# Editing a nanobody against the helix and strand of a photolyase

A phenylalanine sits on a short strand of the target, between a leucine and an arginine, with a helix running alongside. This patch belongs to the alpha/beta domain of *Escherichia coli* deoxyribodipyrimidine photo-lyase, an enzyme that uses light to repair UV-damaged DNA.

A script edited a nanobody against this site, each round building on the working design, the best so far. All structures and binding effects were computed, not measured.

Target sequence: TTHLVWFRQDLRLHDNLALAAACRNSSARVLALYIATPRQWATHNMSPRQAELINAQLNGLQIALAEKGIPLLFREVDDFVASVEIVKQVCAENSVTHLFYNYQYEVNERARDVEVERALRNVVCEGFDDSVI

Starting nanobody: EVQLVESGGRLVRTGGSLRLSCAASGFTFSKFNMGWFRQAPGKEREVVAAIMGSGGSTTHASFVKGRFTISRDNAKNTVYLQMNSLKPEDTAVYYCAAVYATGYTVEGFKLYWGQGTQVTVSS

This is the structural model for those sequences.
């Protein structure tokens, strides 16, 4: 059994519902994935400083996950549509059985997540409401 | 053979400063993200700070806010942790760690550890 945690905005180990769920079964192999979409971010006015902050968060996350035996896979693509194909590819290459993520509620992100679930016929997809608004 | 050797841990008084060093060998240093962890007696190991192999971006745990600074010198294959305004709760064994910074794959994934250096902060 291989679990994939797909990190989007919740770049943290603590108080992360998707990560906790993925790790509940101690016999499962756990992998983590982050997909950067810099052109998509540019349409949402992301500054160079905000991009640098994300990179620093990913570095901290990578090392913390590695201490728990969890590799963090990093990919970069042009937009959310291309992200769907990357998730499919990572799942196929690693024999992923379960995909875990925390919901995002903006229109484009929701559409991406719906397309991922539709594209992954042989993977159990579990989304979590981890928002603290 | 990959080696990470920490040094600089010692007894210091509350409010004091200390600089830890971690000398790395056996790999291409600039291609690795580096970090410092600590483990106090009876507690789980926790990340203190991390620094990217390229670009030098850093992150620090919230519990050290402004007191500790991670840095690296790629010419000397060394990562540092500058520790200021030390408190008794900073007492721990501090570990240097390395993970490959690029080409993230399941194959070849490995976290390398040093042996640790003891920091003790007296009241």
């Amino acid at each position: 059994t291989t679990h994939l945690v797909w990190f989007r905005q919740d770049l943290r180990l603590h108080d992360n519902l998707a990560l906790a769920a993925a790790c509940r079964n101690s016999s499962a192999r756990v992998l983590a994935l982050y997909i950067a979409t810099p052109r998509q971010w540019a349409t949402h006015n992301m500054s160079p400083r905000q991009a640098e902050l994300i990179n620093a968060q990913l570095n901290g996350l990578q090392i913390a996950l590695a201490e728990k035996g969890i590799p963090l896979l990093f990919r970069e693509v042009d937009d959310f549509v291309a992200s769907v194909e990357i998730v499919k590819q990572v799942c196929a290459e690693n024999s992923v059985t379960h995909l875990f993520y925390n919901y995002q509620y903006e229109v484009n992100e929701r559409a991406r997540d719906v397309e991922v679930e539709r594209a992954l016929r042989n993977v159990v997809c579990e989304g979590f409401d981890d928002s603290v608004i | 053979e990959v080696q990470l050797v920490e040094s600089g841990g010692r007894l210091v008084r509350t409010g004091g400063s200390l600089r830890l060093s971690c000398a790395a060998s056996g790999f291409t240093f600039s291609k690795f993200n580096m970090g410092w962890f600590r483990q106090a007696p009876g507690k789980e190991r926790e990340v203190v700070a991390a620094i990217m192999g390229s670009g030098g971006s850093t992150t620090h745990a919230s519990f050290v806010k402004g007191r500790f600074t991670i840095s690296r010198d790629n010419a000397k294959n060394t990562v540092y942790l500058q520790m200021n305004s030390l408190k008794p709760e900073d007492t721990a064994v501090y570990y240097c760690a390395a993970v490959y910074a690029t080409g993230y794959t399941v194959e070849g994934f490995k976290l390398y550890w040093g042996q640790g250096t003891q920091v003790t902060v007296s009241s």

Numbering runs sequentially along each chain and follows no antibody scheme. At the start, the binder's framework residues F37 and W113 met target E67 on the helix, while binder N33 and the backbone of Y100 hydrogen-bonded to target Q62. The long CDR3 loop reached across to the strand carrying that phenylalanine, target F74.

## CDR3 across the strand and helix

Round 1 tried Y104->E in CDR3, which ranked better. The tyrosine had lain against target Q62, L73 and F74. Glutamate gave up that packing but kept the backbone hydrogen bond to target R75. Binder G103 gained a backbone-to-backbone bond with target F74, and binder S57 a backbone bond to target N59. Removing the ring may have let the loop settle along the strand. E104 entered the working design.

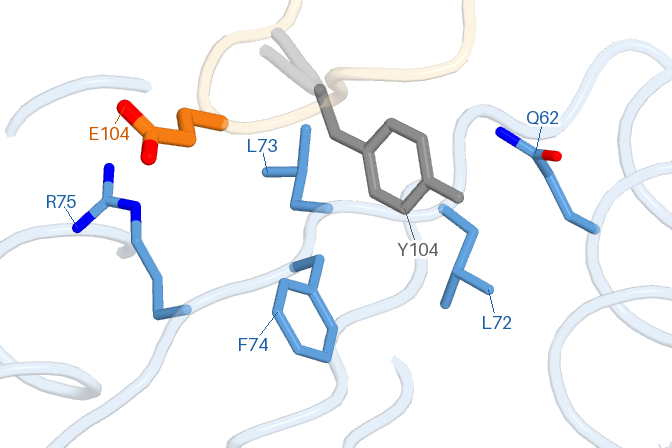
Y104->E beside target Q62, L73, F74 and R75, with the old side chain gray, the new one orange and target residues blue. The close-ups each come from a single predicted structure, whose polar contacts are dashed; the discussion ignores those that don't recur across predictions.

In round 2, F109->S was predicted to diminish binding. This CDR3 phenylalanine had spanned target A66 on the helix and P71 in the following loop, whereas serine reached only P71. A small polar group probably covered those nonpolar surfaces poorly. The salt bridge between binder R45 and target E67 also disappeared. F109 stayed.

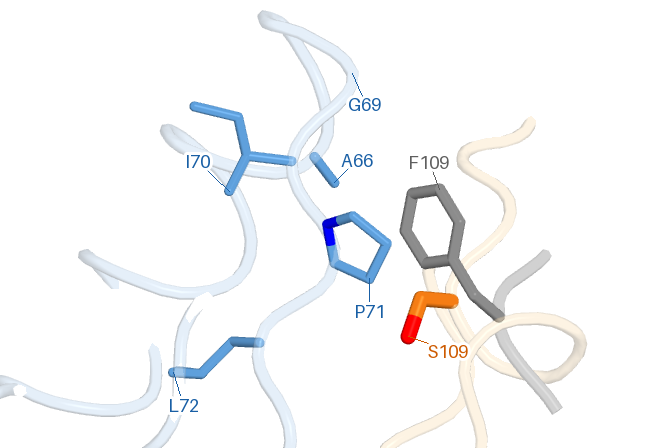
F109->S with target A66, G69, I70, P71 and L72.

Round 3 combined M52->S/G103->I/E104->R and ranked far better. In CDR2, serine gave up most of methionine's contact with target N59. In CDR3, isoleucine kept the backbone bond to target F74 and added hydrophobic packing against L72 and L73, which glycine had no side chain to supply. Arginine kept the backbone bond to target R75 and leaned against that residue despite their shared positive charge.

Covering the leucines was a plausible source of the gain, though this round alone could not separate the edits. All three were carried forward.

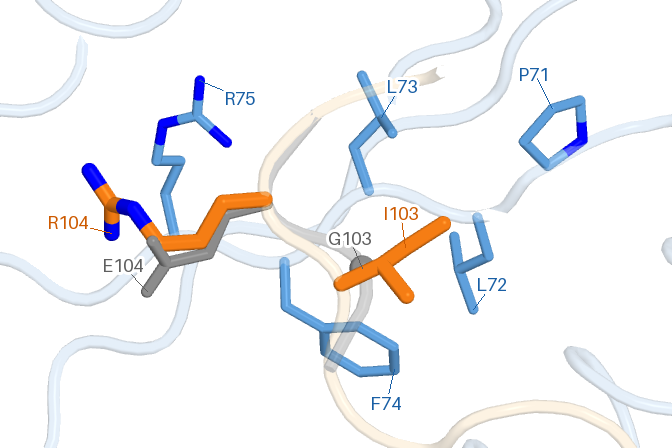
G103->I and E104->R along target P71 through R75.

T102->R, in round 4, was predicted to boost binding. Threonine at this CDR3 position had rested on target F74. Arginine kept that contact and extended to the target helix, packing against L58 and hydrogen-bonding to N55 and N59. Its shape seemed to suit the spot, with a long hydrocarbon stem for the nonpolar residues and a hydrogen-donating tip for the asparagines. R102 joined the working design.

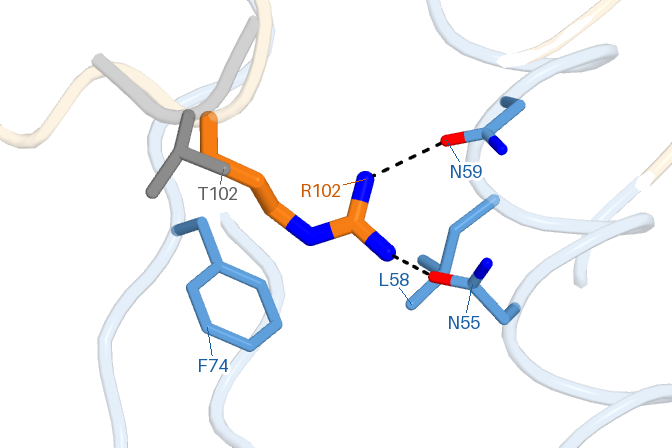
T102->R among target N55, L58, N59 and F74.

## CDR2 and the strand's leucines

Round 5 introduced S52->H, and the ranking hardly moved. Serine had only grazed target N59, while the larger histidine packed against it. Elsewhere, small gains in packing came alongside losses, including binder R45's salt bridge. Filling this space appeared to offer little, so S52 remained.

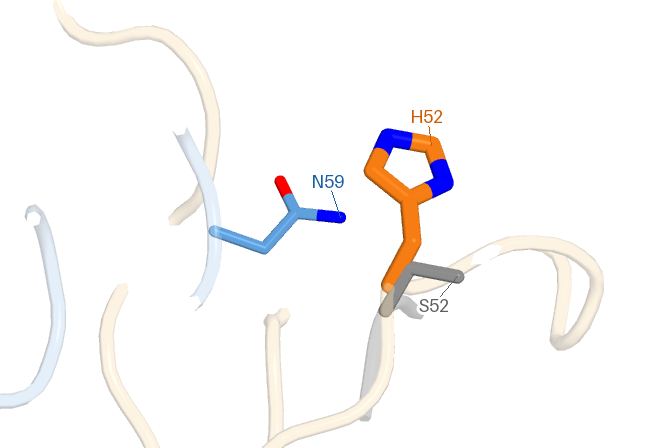
S52->H next to target N59.

With I103->G in round 6, the design ranked far worse. The backbone bond to target F74 survived, but the packing against target L72 and L73 vanished, and binder V99 and F109 both lost touch with target A66. This edit isolated a position from round 3, and it suggested that backbone pairing needed the support of a side chain over the leucines. Glycine's flexibility may also have loosened the loop. The working design kept I103.

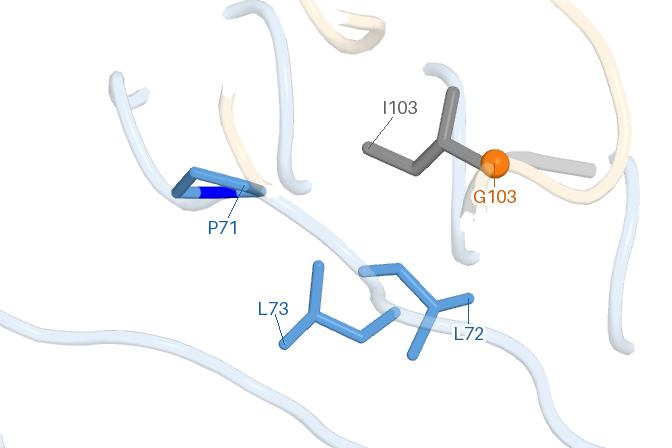
I103->G beside target P71, L72 and L73.

Round 7 made S57->Y/Y100->H/I103->Y, leaving predicted binding about the same. In CDR2, the tyrosine at 57 extended serine's contact with target A56 to E52 and N55. Histidine at 100 preserved the backbone bond to target Q62. Tyrosine at 103 still covered the target leucines and paired with F74, while also reaching P71 and hydrogen-bonding to the backbone of L72.

Position 103 therefore seemed able to hold an aromatic ring, although opposing effects could have cancelled out. The extra contacts brought no net gain, and none of these edits was kept.

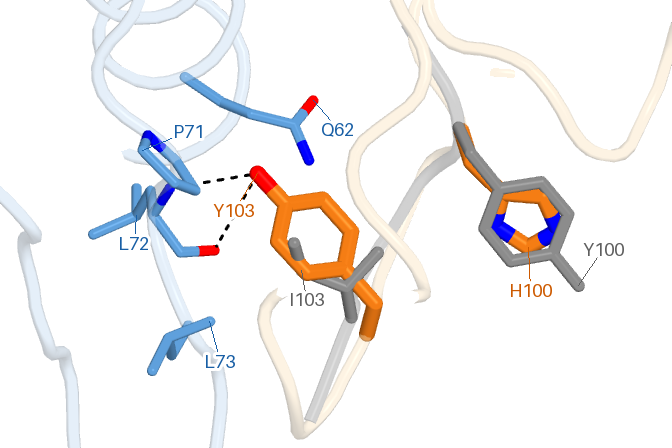
I103->Y and Y100->H with target Q62, P71, L72 and L73.

## Polar contacts at target R75, N59 and Q62

R104->Q ranked level with the working design in round 8. Glutamine removed the positive charge near target R75 while retaining both the packing and the backbone bond there. Relieving a like-charge pairing might be expected to help, but the repulsion apparently cost little, perhaps because water screened it. R104 stayed.

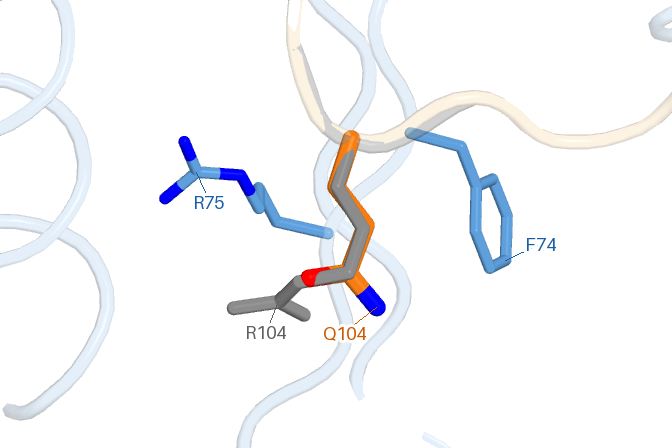
R104->Q beside target F74 and R75.

Round 9 put N33->T into CDR1, with no appreciable effect on predicted binding. Asparagine had hydrogen-bonded to target N59 and Q62. Threonine kept the bond to Q62 and still touched N59, but no longer bonded to it. That hydrogen bond looked dispensable. The edit was set aside.

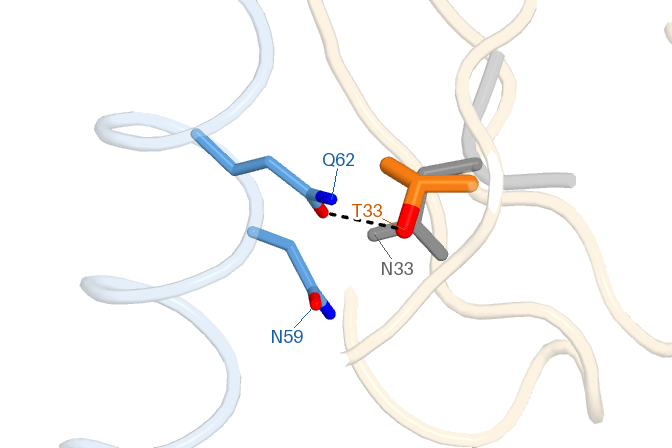
N33->T with target N59 and Q62.

## The loop around target F74

In round 10, R102->T/I103->M/F109->Y ranked worse. Threonine retained contact with target F74 but lost arginine's reach to N55, L58 and N59. Methionine kept the backbone pairing yet, although hydrophobic, did not pack against the target leucines. Tyrosine at 109 stayed on target P71 and traded contact with A66 for hydrogen bonds to Q62 and the backbone of L72.

The losses at 102 and 103 echoed earlier rounds, but the decline could not be assigned to any single edit. The working design was unchanged.

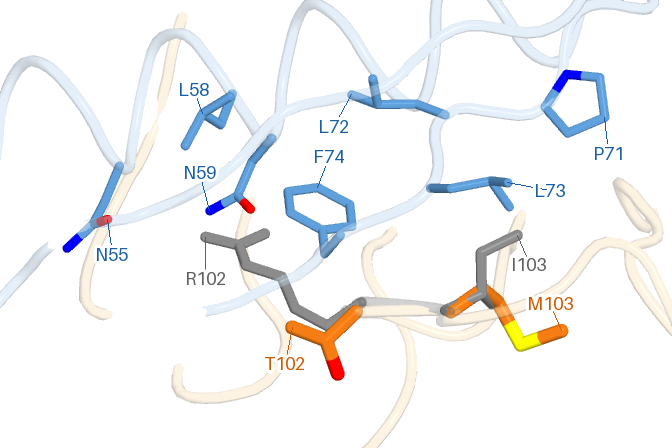
R102->T and I103->M with target N55, L58, N59, L72, L73 and F74.

Round 11 tested R102->T/I103->G/R104->G, which was predicted to diminish binding sharply. Threonine lay against target Q62 and F74, without arginine's bonds to the helix. The glycines merely brushed the strand, losing the side-chain packing and also the backbone bonds to target F74 and R75. Since glycine at 103 alone had preserved its backbone bond, the combination may have left the loop too flexible and too poorly anchored to stay paired. These edits were discarded.

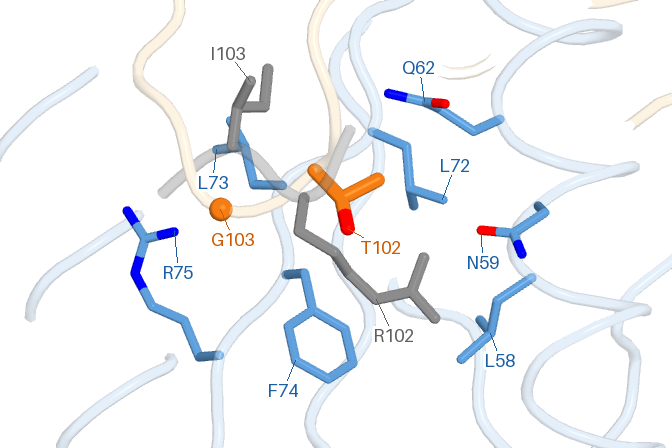
R102->T and I103->G with target L58, N59, Q62 and L72 through R75.

## Beside target R75 and I63

T105->W in round 12 made little difference to the ranking. Threonine at this CDR3 position had only skimmed target L73 and R75, and the much larger tryptophan did likewise, adding a faint touch of E93. The position probably lay too far toward the rim for bulk to matter. Binder I103 also lost contact with target L72, suggesting some latitude in its packing. T105 was retained.

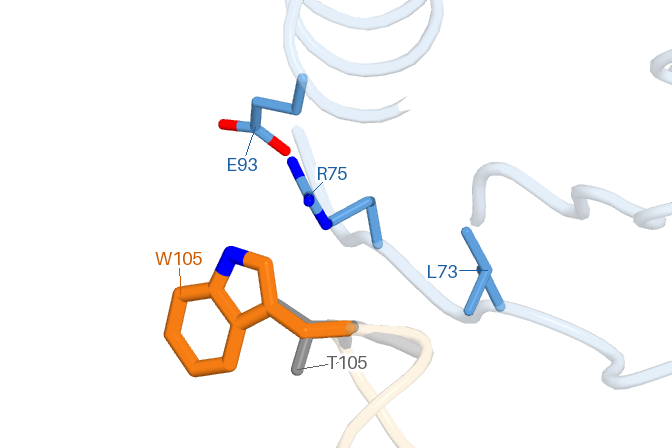
T105->W near target L73, R75 and E93.

Round 13 reversed a charge with R104->D, and predicted binding held steady. Like arginine, aspartate packed against target R75 and bonded to it through the backbone, but no salt bridge appeared. Positive, neutral and negative side chains had now ranked alike here, pointing to the backbone as the useful part. Binder N33 and R102 also lost their hydrogen bonds to target N59, so R102's advantage may have rested on its other contacts. The edit was not adopted.

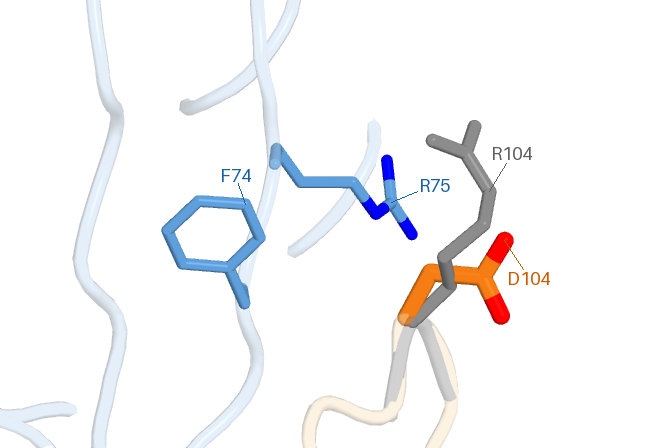
R104->D beside target F74 and R75.

For round 14, A50->N in CDR2 ranked about even with the working design. Alanine had sat at the fringe of target N59, G60 and I63, while asparagine reached far enough to pack against I63. Binder V47 gained contact with target A64, and binder V99 lost target A66. A polar amide probably earned little against a hydrophobic isoleucine. A50 stayed.

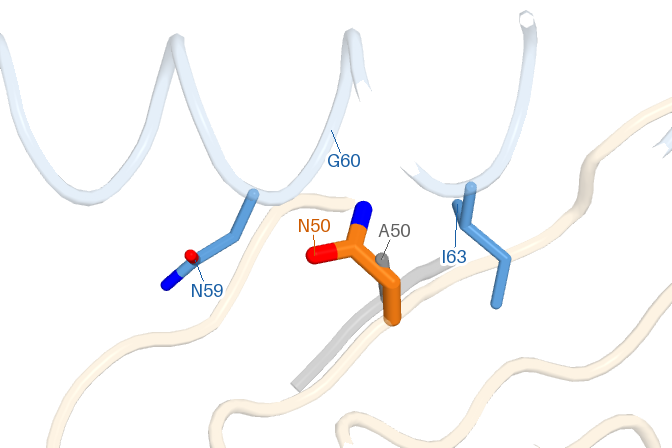
A50->N with target N59, G60 and I63.

## The whole interface

The best design overall was the one reached in round 4, carrying M52->S/T102->R/G103->I/Y104->R relative to the start. It ranked far better than the starting nanobody, and its interface was predicted with confidence.

Final nanobody: EVQLVESGGRLVRTGGSLRLSCAASGFTFSKFNMGWFRQAPGKEREVVAAISGSGGSTTHASFVKGRFTISRDNAKNTVYLQMNSLKPEDTAVYYCAAVYARIRTVEGFKLYWGQGTQVTVSS

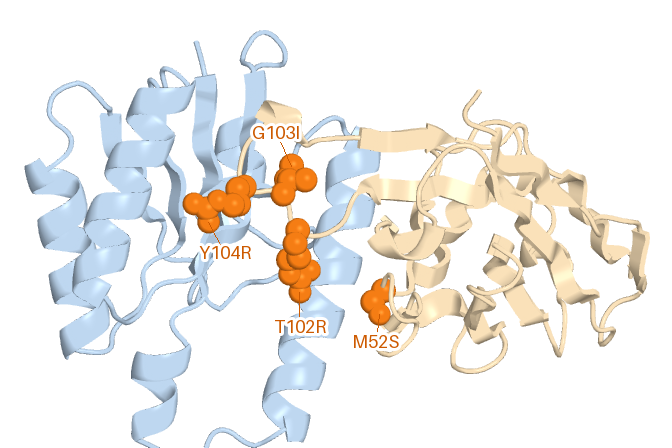
The final complex, with the target pale blue, the binder pale orange and side chains that differ from the start shown as orange spheres.

The predictions favored a CDR3 that paired its backbone with the target strand at F74 and R75 and supported that pairing with side chains. Binder position 103 needed a group that packed against the target leucines: isoleucine did, and tyrosine appeared tolerable in combination. Position 102 favored a long, polar-tipped arginine linking target F74 to the helix. Position 109 favored phenylalanine across target A66 and P71. Bonds to target Q62 and framework packing against I63 and E67 completed the interface, though their worth was not isolated.

Binder position 104 accepted arginine, glutamine or aspartate, and the single edits at 33, 50, 52 and 105 changed little. The predictions argued against glycine at 103, especially within a stripped-down stretch from 102 to 104, against shortening 102 to threonine or 109 to serine, and, in the starting loop, against tyrosine at 104.